Shaping a nanobody against a Nudix hydrolase domain

The surface we are looking at is a patch of strands and flanking loops, where leucines, prolines and glycines lie beside exposed arginines. It belongs to a Nudix hydrolase domain-containing protein from unclassified Phycisphaerae, and a nanobody covers it, mostly with its CDR3 loop. All structures and effects on binding here come from modeling, and none has been tested experimentally.

Here is the target: MQTPVREGVVIVVVRDSRFLVIRRAAGILAGGAWCFVGGAIESGESQPAAAAREFHEEIGGRIRPIRKVWESCPSPTLKLHWWLAELNGEALRANPAEVAEFRWCTADEIERLEGLLPGNREFLTLLAQGELTL

And here is the starting nanobody: QVQLQESGGGLVQAGGSLRLSCAASGSISSFESTDWDRQAPGKQRELVATIFSDGDTYYADSVKGRFTISRDNAKNTVYLQMNSLKPEDTAVYYCNALSLDRSFTYLDYWGQGTQVTVSS

Computed backbone of the complex, before any changes:
């Protein structure tokens, strides 16, 4: 690709067979929708560092990034790196400007959420089909 | 909320030209990118051209030098100028817009498509 590619991370935090998902605050893009935590990779920043930083900025906790589990490309110039991570024991505090609530859900529960963003639904579909492993 | 409507398709002889329009119901300056895709009968949908918020463009190899994507912010419209048309350009052309925020959440919007038919 010869044009600039914008790259982000999506953070898949798993605990006791449940995923951490957030409901987006009202007034931002896709407000009220459900998704995994994500954000930009800054210049010179590694993917695991970006994951840890973005998670802390949005939810207040710390994570231990484990490994990349998927790359998705919603457009020719947008790439998302999906990282498995573990929560490092701290209490979470949602940033209310961006996160209205968070929830620990099984994959089946997430698939039934109203307003789950399409790229996040694709991840769960691939996981259920055995195309991805955690 | 955002609606995209394509127009400008039709029947044209090989070697001819058409200009497609994609009119948005909201401000196009808020999109990270706008794409033209096409789908010929029995084929997978393919990306044709992209224009980004900063004005950079991308073209598929099959259309480089023949097609030009452009944007008019005052009219909330993205154009695809198609020159030197070939029968293999026959397809339904779709407009697709992408909104992206700092958390890398994205939404995309699609038009209904406009038919382009290039006869020999």
């Amino acid at each position: 690709m010869q044009t600039p590619v914008r790259e982000g991370v999506v953070i898949v935090v798993v605990r006791d067979s449940r995923f951490l998902v957030i409901r987006r605050a009202a007034g931002i893009l896709a407000g009220g929708a459900w998704c995994f935590v994500g954000g930009a990779i800054e210049s010179g920043e590694s993917q695991p560092a970006a994951a840890a930083r973005e998670f802390h900025e949005e939810i207040g906790g710390r994570i231990r990034p484990i490994r990349k589990v998927w790359e998705s490309c919603p457009s020719p110039t947008l790439k998302l790196h999906w990282w498995l991570a573990e929560l490092n024991g701290e209490a979470l505090r949602a940033n209310p400007a961006e996160v209205a609530e968070f929830r620990w859900c099984t994959a089946d529960e997430i698939e039934r959420l109203e307003g789950l963003l399409p790229g996040n639904r694709e991840f769960l579909t691939l996981l259920a089909q055995g195309e991805l492993t955690l | 909320q955002v609606q995209l409507q394509e127009s400008g398709g039709g029947l044209v002889q090989a070697g001819g030209s058409l200009r497609l329009s994609c009119a948005a119901s909201g401000s196009i300056s808020s999109f990270e990118s706008t794409d033209w895709d096409r789908q010929a009968p029995g084929k997978q949908r393919e990306l044709v051209a992209t224009i980004f918020s900063d004005g950079d463009t991308y073209y598929a190899d099959s259309v480089k030098g023949r097609f030009t994507i452009s944007r008019d912010n005052a009219k909330n419209t993205v154009y695809l100028q198609m020159n030197s048309l070939k029968p293999e350009d026959t397809a339904v052309y779709y407009c697709n817009a992408l909104s992206l925020d700092r958390s890398f959440t994205y939404l995309d919007y699609w038009g209904q498509g406009t038919q382009v038919t290039v006869s020999s």

Residues are numbered sequentially along each chain, without an antibody numbering scheme.

Step 1. Introduced into the starting design, Y106→M/L107→I produces a large predicted loss in binding. In CDR3, Y106 originally rests against target P74, L78 and L80, and L107 against target L29 and A30. The variant has no reliable docked structure, so we cannot read its contacts or apportion blame from this pair alone.

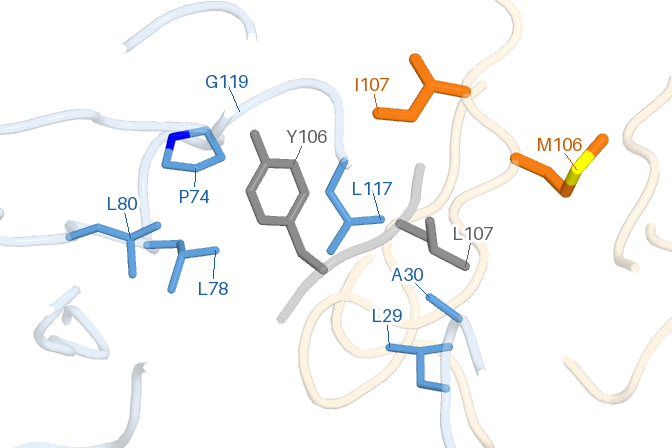
Y106→M/L107→I overlaid on the earlier pose, with old side chains gray, new ones orange and target residues, including L29, P74, L78 and L80, blue. Dashes in these pictures mark polar contacts in a single prediction; the text follows the consensus of the predictions, so the two can differ.

Step 2. Compared with the starting design, T50→W/F104→H gives much looser predicted binding. T50, in CDR2, has no consistent target contact, while F104, in CDR3, nestles among target R6, E7, G8, G39, A40, L78 and L80. The modeled placement becomes uncertain. Histidine may be too polar for that niche, or tryptophan too bulky at 50.

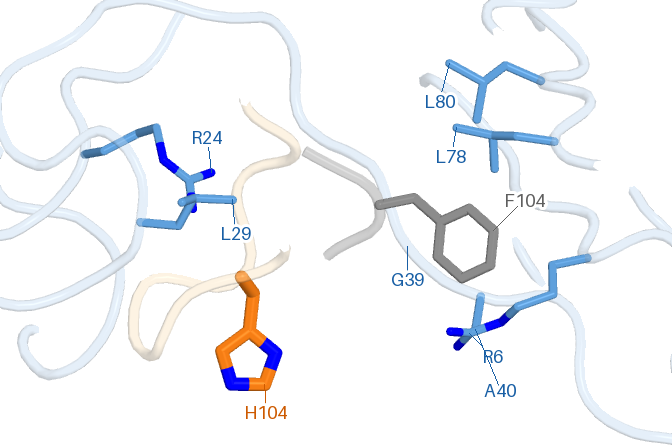
F104→H overlaid on the earlier pose, near target R6, G39, A40, L78 and L80.

Step 3. Now take Y106→M alone: predicted binding worsens sharply. Again no dependable complex emerges, so this mutation is enough to account for step 1. A flexible methionine presumably cannot replace the broad tyrosine ring against target P74, L78 and L80.

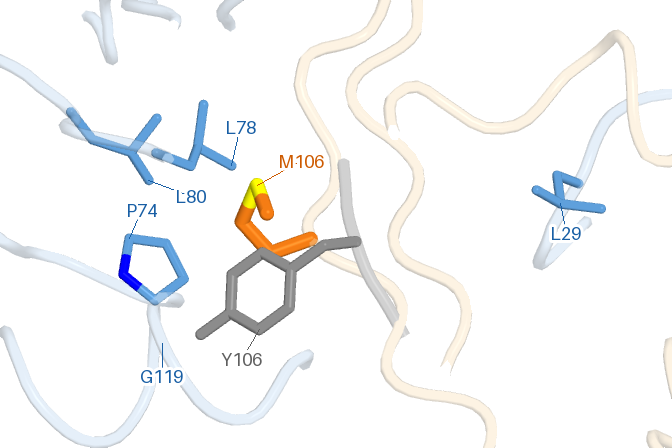
Y106→M beside target P74, L78 and L80.

Step 4. For S99→K/Y106→F, the prediction is a much worse binder. S99, in CDR3, starts out touching target L29, and the variant cannot be placed with confidence. Phenylalanine keeps the ring at 106, so the cause could be the missing hydroxyl, the new positive charge at 99, or both.

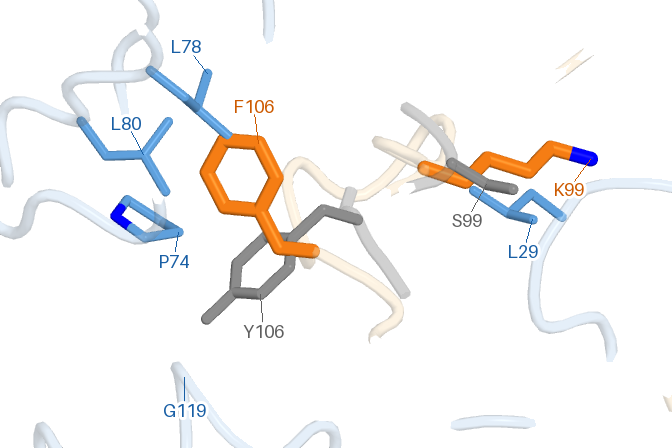
S99→K/Y106→F overlaid on the earlier pose, near target L29, P74, L78 and L80.

Step 5. With D101→Y, the binder is predicted to fall far short of the starting design. D101, in CDR3, forms a salt bridge with target R24 and leans on target L29. Tyrosine is larger and uncharged, and the modeled docking becomes unreliable, which suggests that the charge pair anchors the loop.

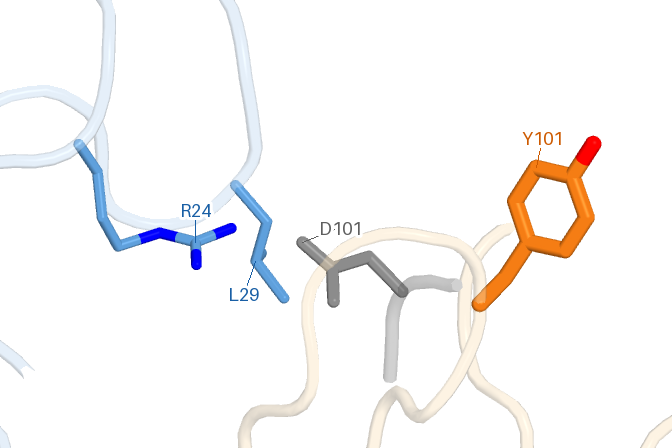
D101→Y overlaid on the earlier pose, beside target R24 and L29.

Step 6. Introducing F104→N/Y106→W produces a large predicted loss in binding. Both original rings press on target L78 and L80. One gives way to a small polar amide and the other to a larger ring system, and no trustworthy placement results. Either could be responsible.

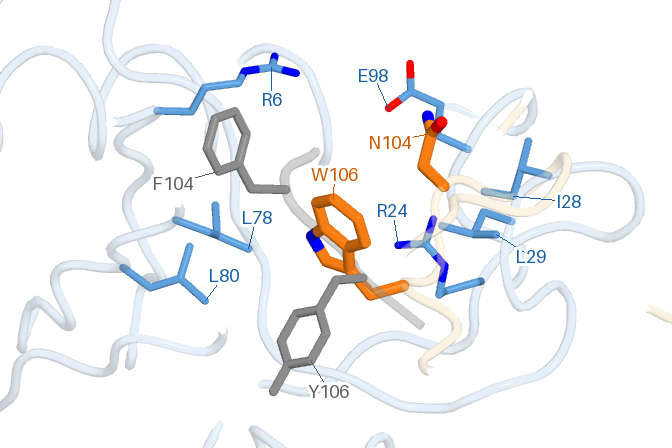
F104→N/Y106→W overlaid on the earlier pose, near target R6, L29, L78 and L80.

Step 7. Compared with the starting design, F104→M gives roughly equivalent predicted binding. Methionine retains target E7, G8, G39, A40 and L80 but lets go of R6 and L78. Binder Y106 loses target L80, while binder R102 gains a backbone hydrogen bond to target A40. A sizable nonpolar side chain apparently serves here even without a ring. With no gain, we keep the starting design.

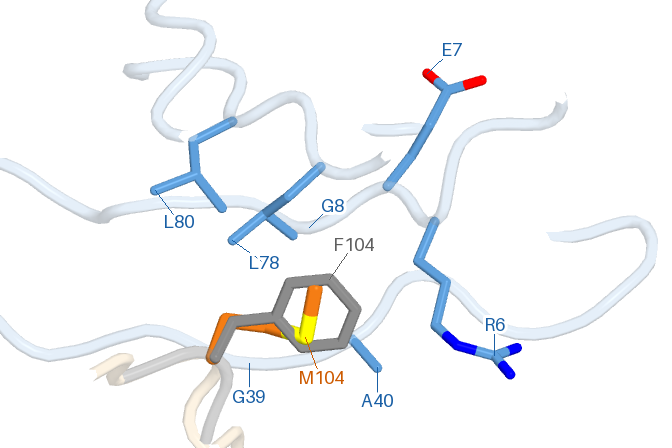
F104→M among target R6, E7, G8, G39, A40, L78 and L80.

Step 8. Next comes S99→E: predicted binding improves. Glutamate touches target L29, just as serine does, and the backbone hydrogen bond from binder R102 to target A40 appears. That bond brings no net benefit in step 7, so the contacts do not fully explain the gain. Negative charge may suit a loop lying near target arginines. We carry E99 forward in the best design so far.

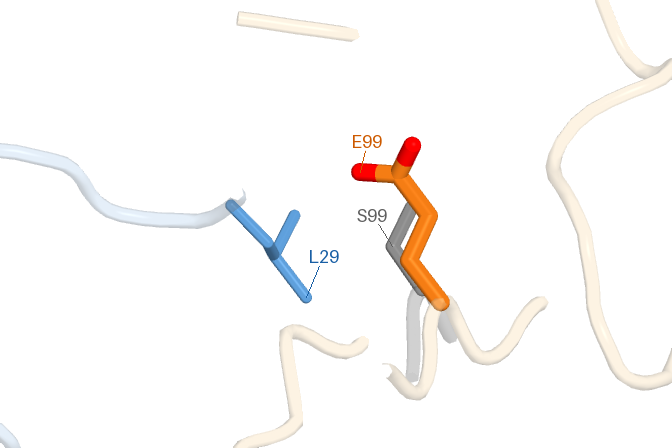
S99→E beside target L29.

Step 9. D35→N/F52→Y is predicted to be a neutral change. In CDR1, D35 only grazes target P76 and T77, whereas asparagine settles against P76. In CDR2, F52 now contacts target P4, R6 and T77, and tyrosine keeps all but R6. Binder S33 gains a hydrogen bond to target T77 and binder L98 reaches target S75, but the R102 backbone bond disappears. The changes seem to cancel, and neither mutation stays.

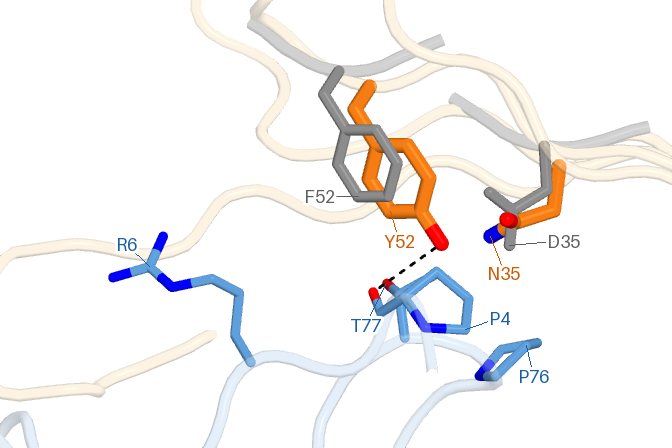
D35→N/F52→Y near target P4, R6, P76 and T77.

Step 10. With L100→K, the binder is predicted to perform far below the best design so far. L100, in CDR3, sits against target L78, and with lysine there is no convincing docked structure. A positive charge is probably unwelcome against that leucine, particularly with target R6 nearby.

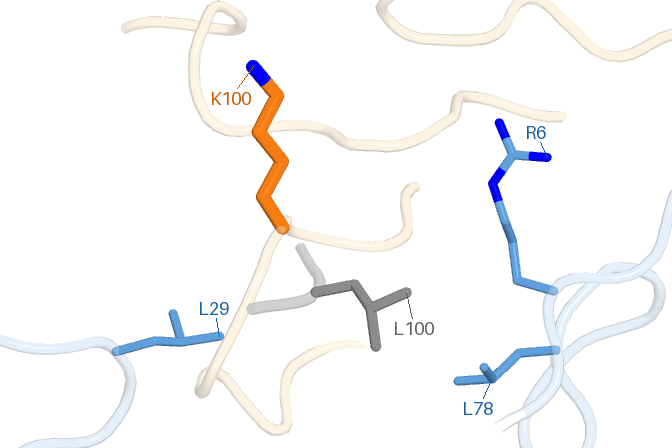
L100→K overlaid on the earlier pose, near target R6, L29 and L78.

Step 11. Introduced into the best design so far, Y58→L/L107→M produces a predicted loss in binding. Y58, in CDR2, covers target T3 and P4, while leucine reaches only P4. Methionine at 107 keeps the contact with target L29, and the R102 backbone bond is lost. Reduced coverage of the target's N-terminal segment is a plausible cause, though the mutations are not separated. We set both aside.

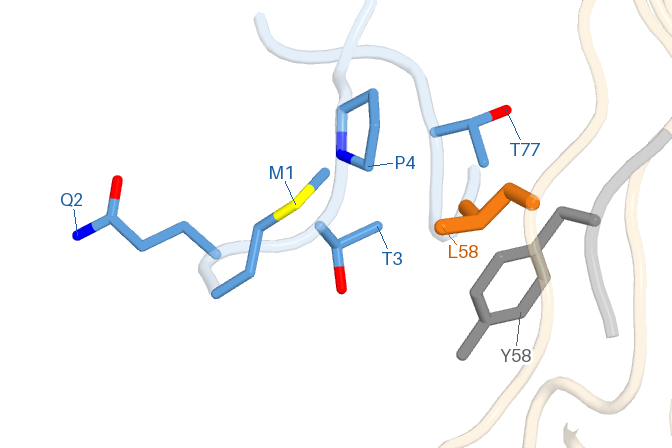
Y58→L beside target M1, T3 and P4.

Step 12. Compared with the best design so far, F52→L/R102→K gives tighter predicted binding. Leucine keeps target P4 but gives up R6 and T77. In CDR3, R102 has its backbone bond to target A40 and a salt bridge to target E98, whereas lysine merely brushes G39 and A40. Elsewhere, framework L47 gains target M1 and binder L107 regains target A30. The local losses do not explain an improvement; perhaps the smaller residues let the nanobody seat better. We keep both.

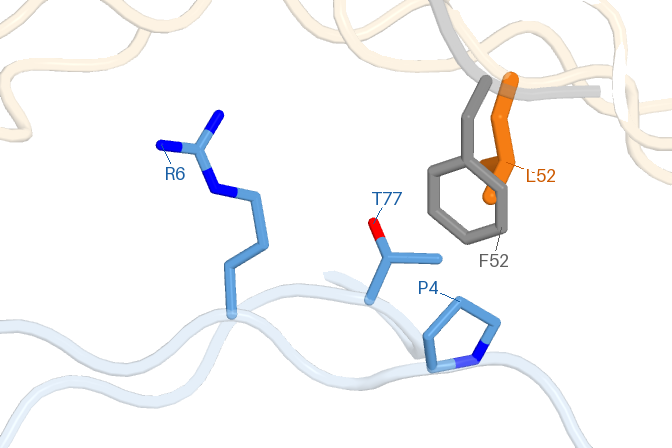
F52→L near target P4, R6 and T77.

Step 13. Now consider S103→T/F104→T: predicted binding worsens. S103, in CDR3, hydrogen-bonds to target R24 and, backbone to backbone, to target G39. Threonine there makes only glancing contact, and at 104 it retains just target G8, A40 and L78. Branching may disturb the backbone fit at 103, and a short side chain probably underfills the niche at 104. Neither is kept.

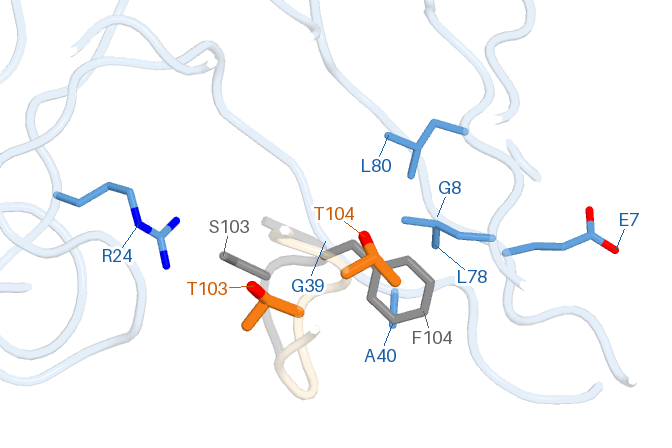
S103→T/F104→T among target G8, R24, G39, A40, L78 and L80.

Step 14. For S33→A/D108→L, the prediction is a better binder. S33 in CDR1 and D108 in CDR3 hardly reach target T77 and P74, respectively, and their replacements sit firmly against them. Binder T50 also picks up target T3, while binder L107 loses target A30. Nonpolar side chains plausibly suit the threonine methyl group and proline ring, although we cannot divide the credit. Both go forward.

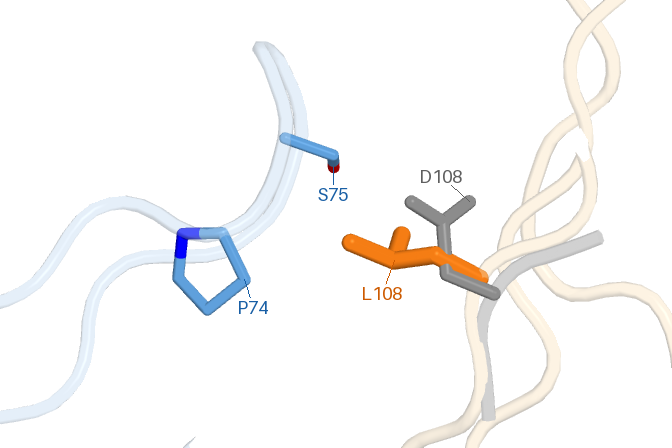
D108→L beside target P74 and S75.

Step 15. With T57→A, the binder is predicted to perform like the best design so far. Neither side chain at this CDR2 position makes lasting contact with the target, which fits the lack of effect. We leave T57 in place.

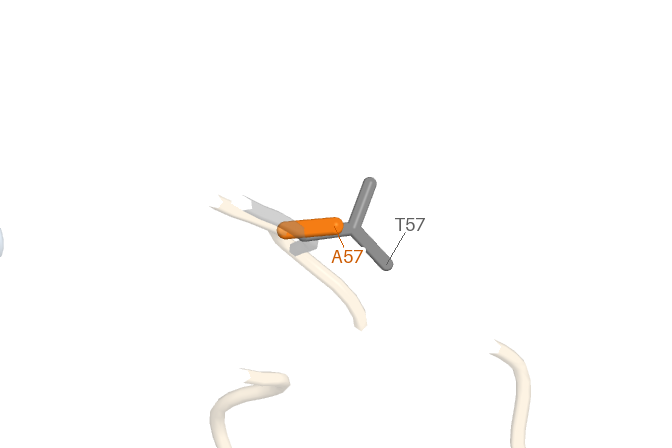
T57→A, with no target residue close enough to draw.

The best design overall comes from step 14 and carries S33→A/F52→L/S99→E/R102→K/D108→L. Its interface is modeled with confidence, and it is predicted to bind far better than the start.

Here is its sequence: QVQLQESGGGLVQAGGSLRLSCAASGSISSFEATDWDRQAPGKQRELVATILSDGDTYYADSVKGRFTISRDNAKNTVYLQMNSLKPEDTAVYYCNALELDKSFTYLLYWGQGTQVTVSS

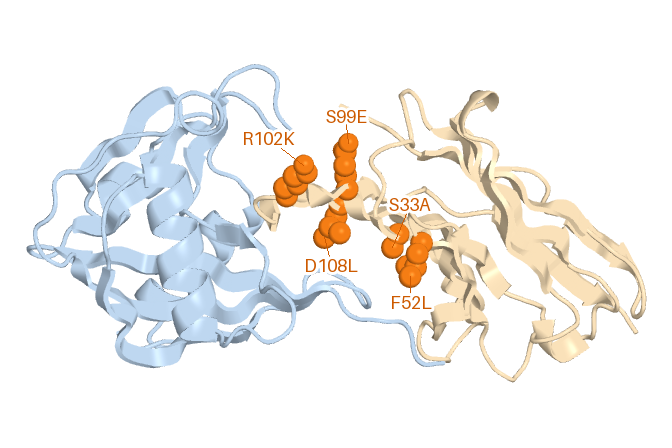
The whole final complex, with the target pale blue, the binder pale orange and side chains that differ from the start as orange spheres.

So what does this target want? The predictions favor a CDR3 that covers target L78 and L80 with leucine at 100, phenylalanine or methionine at 104, and tyrosine at 106. They also favor aspartate at 101 to pair with target R24, and glutamate at 99. In the final model, binder S103 and T105 hydrogen-bond to that same arginine, binder E32 pairs with target R6, and binder Y58 covers the target's N-terminus.

Around this core, the predictions favor nonpolar A33, L52 and L108 against target T77, P4 and P74, along with K102, though each is supported only as half of a pair. They argue against lysine at 100, tyrosine at 101 and methionine at 106. More tentatively, since those mutations never appear alone, they discourage polar residues at 104, lysine at 99, threonine at 103 and leucine at 58.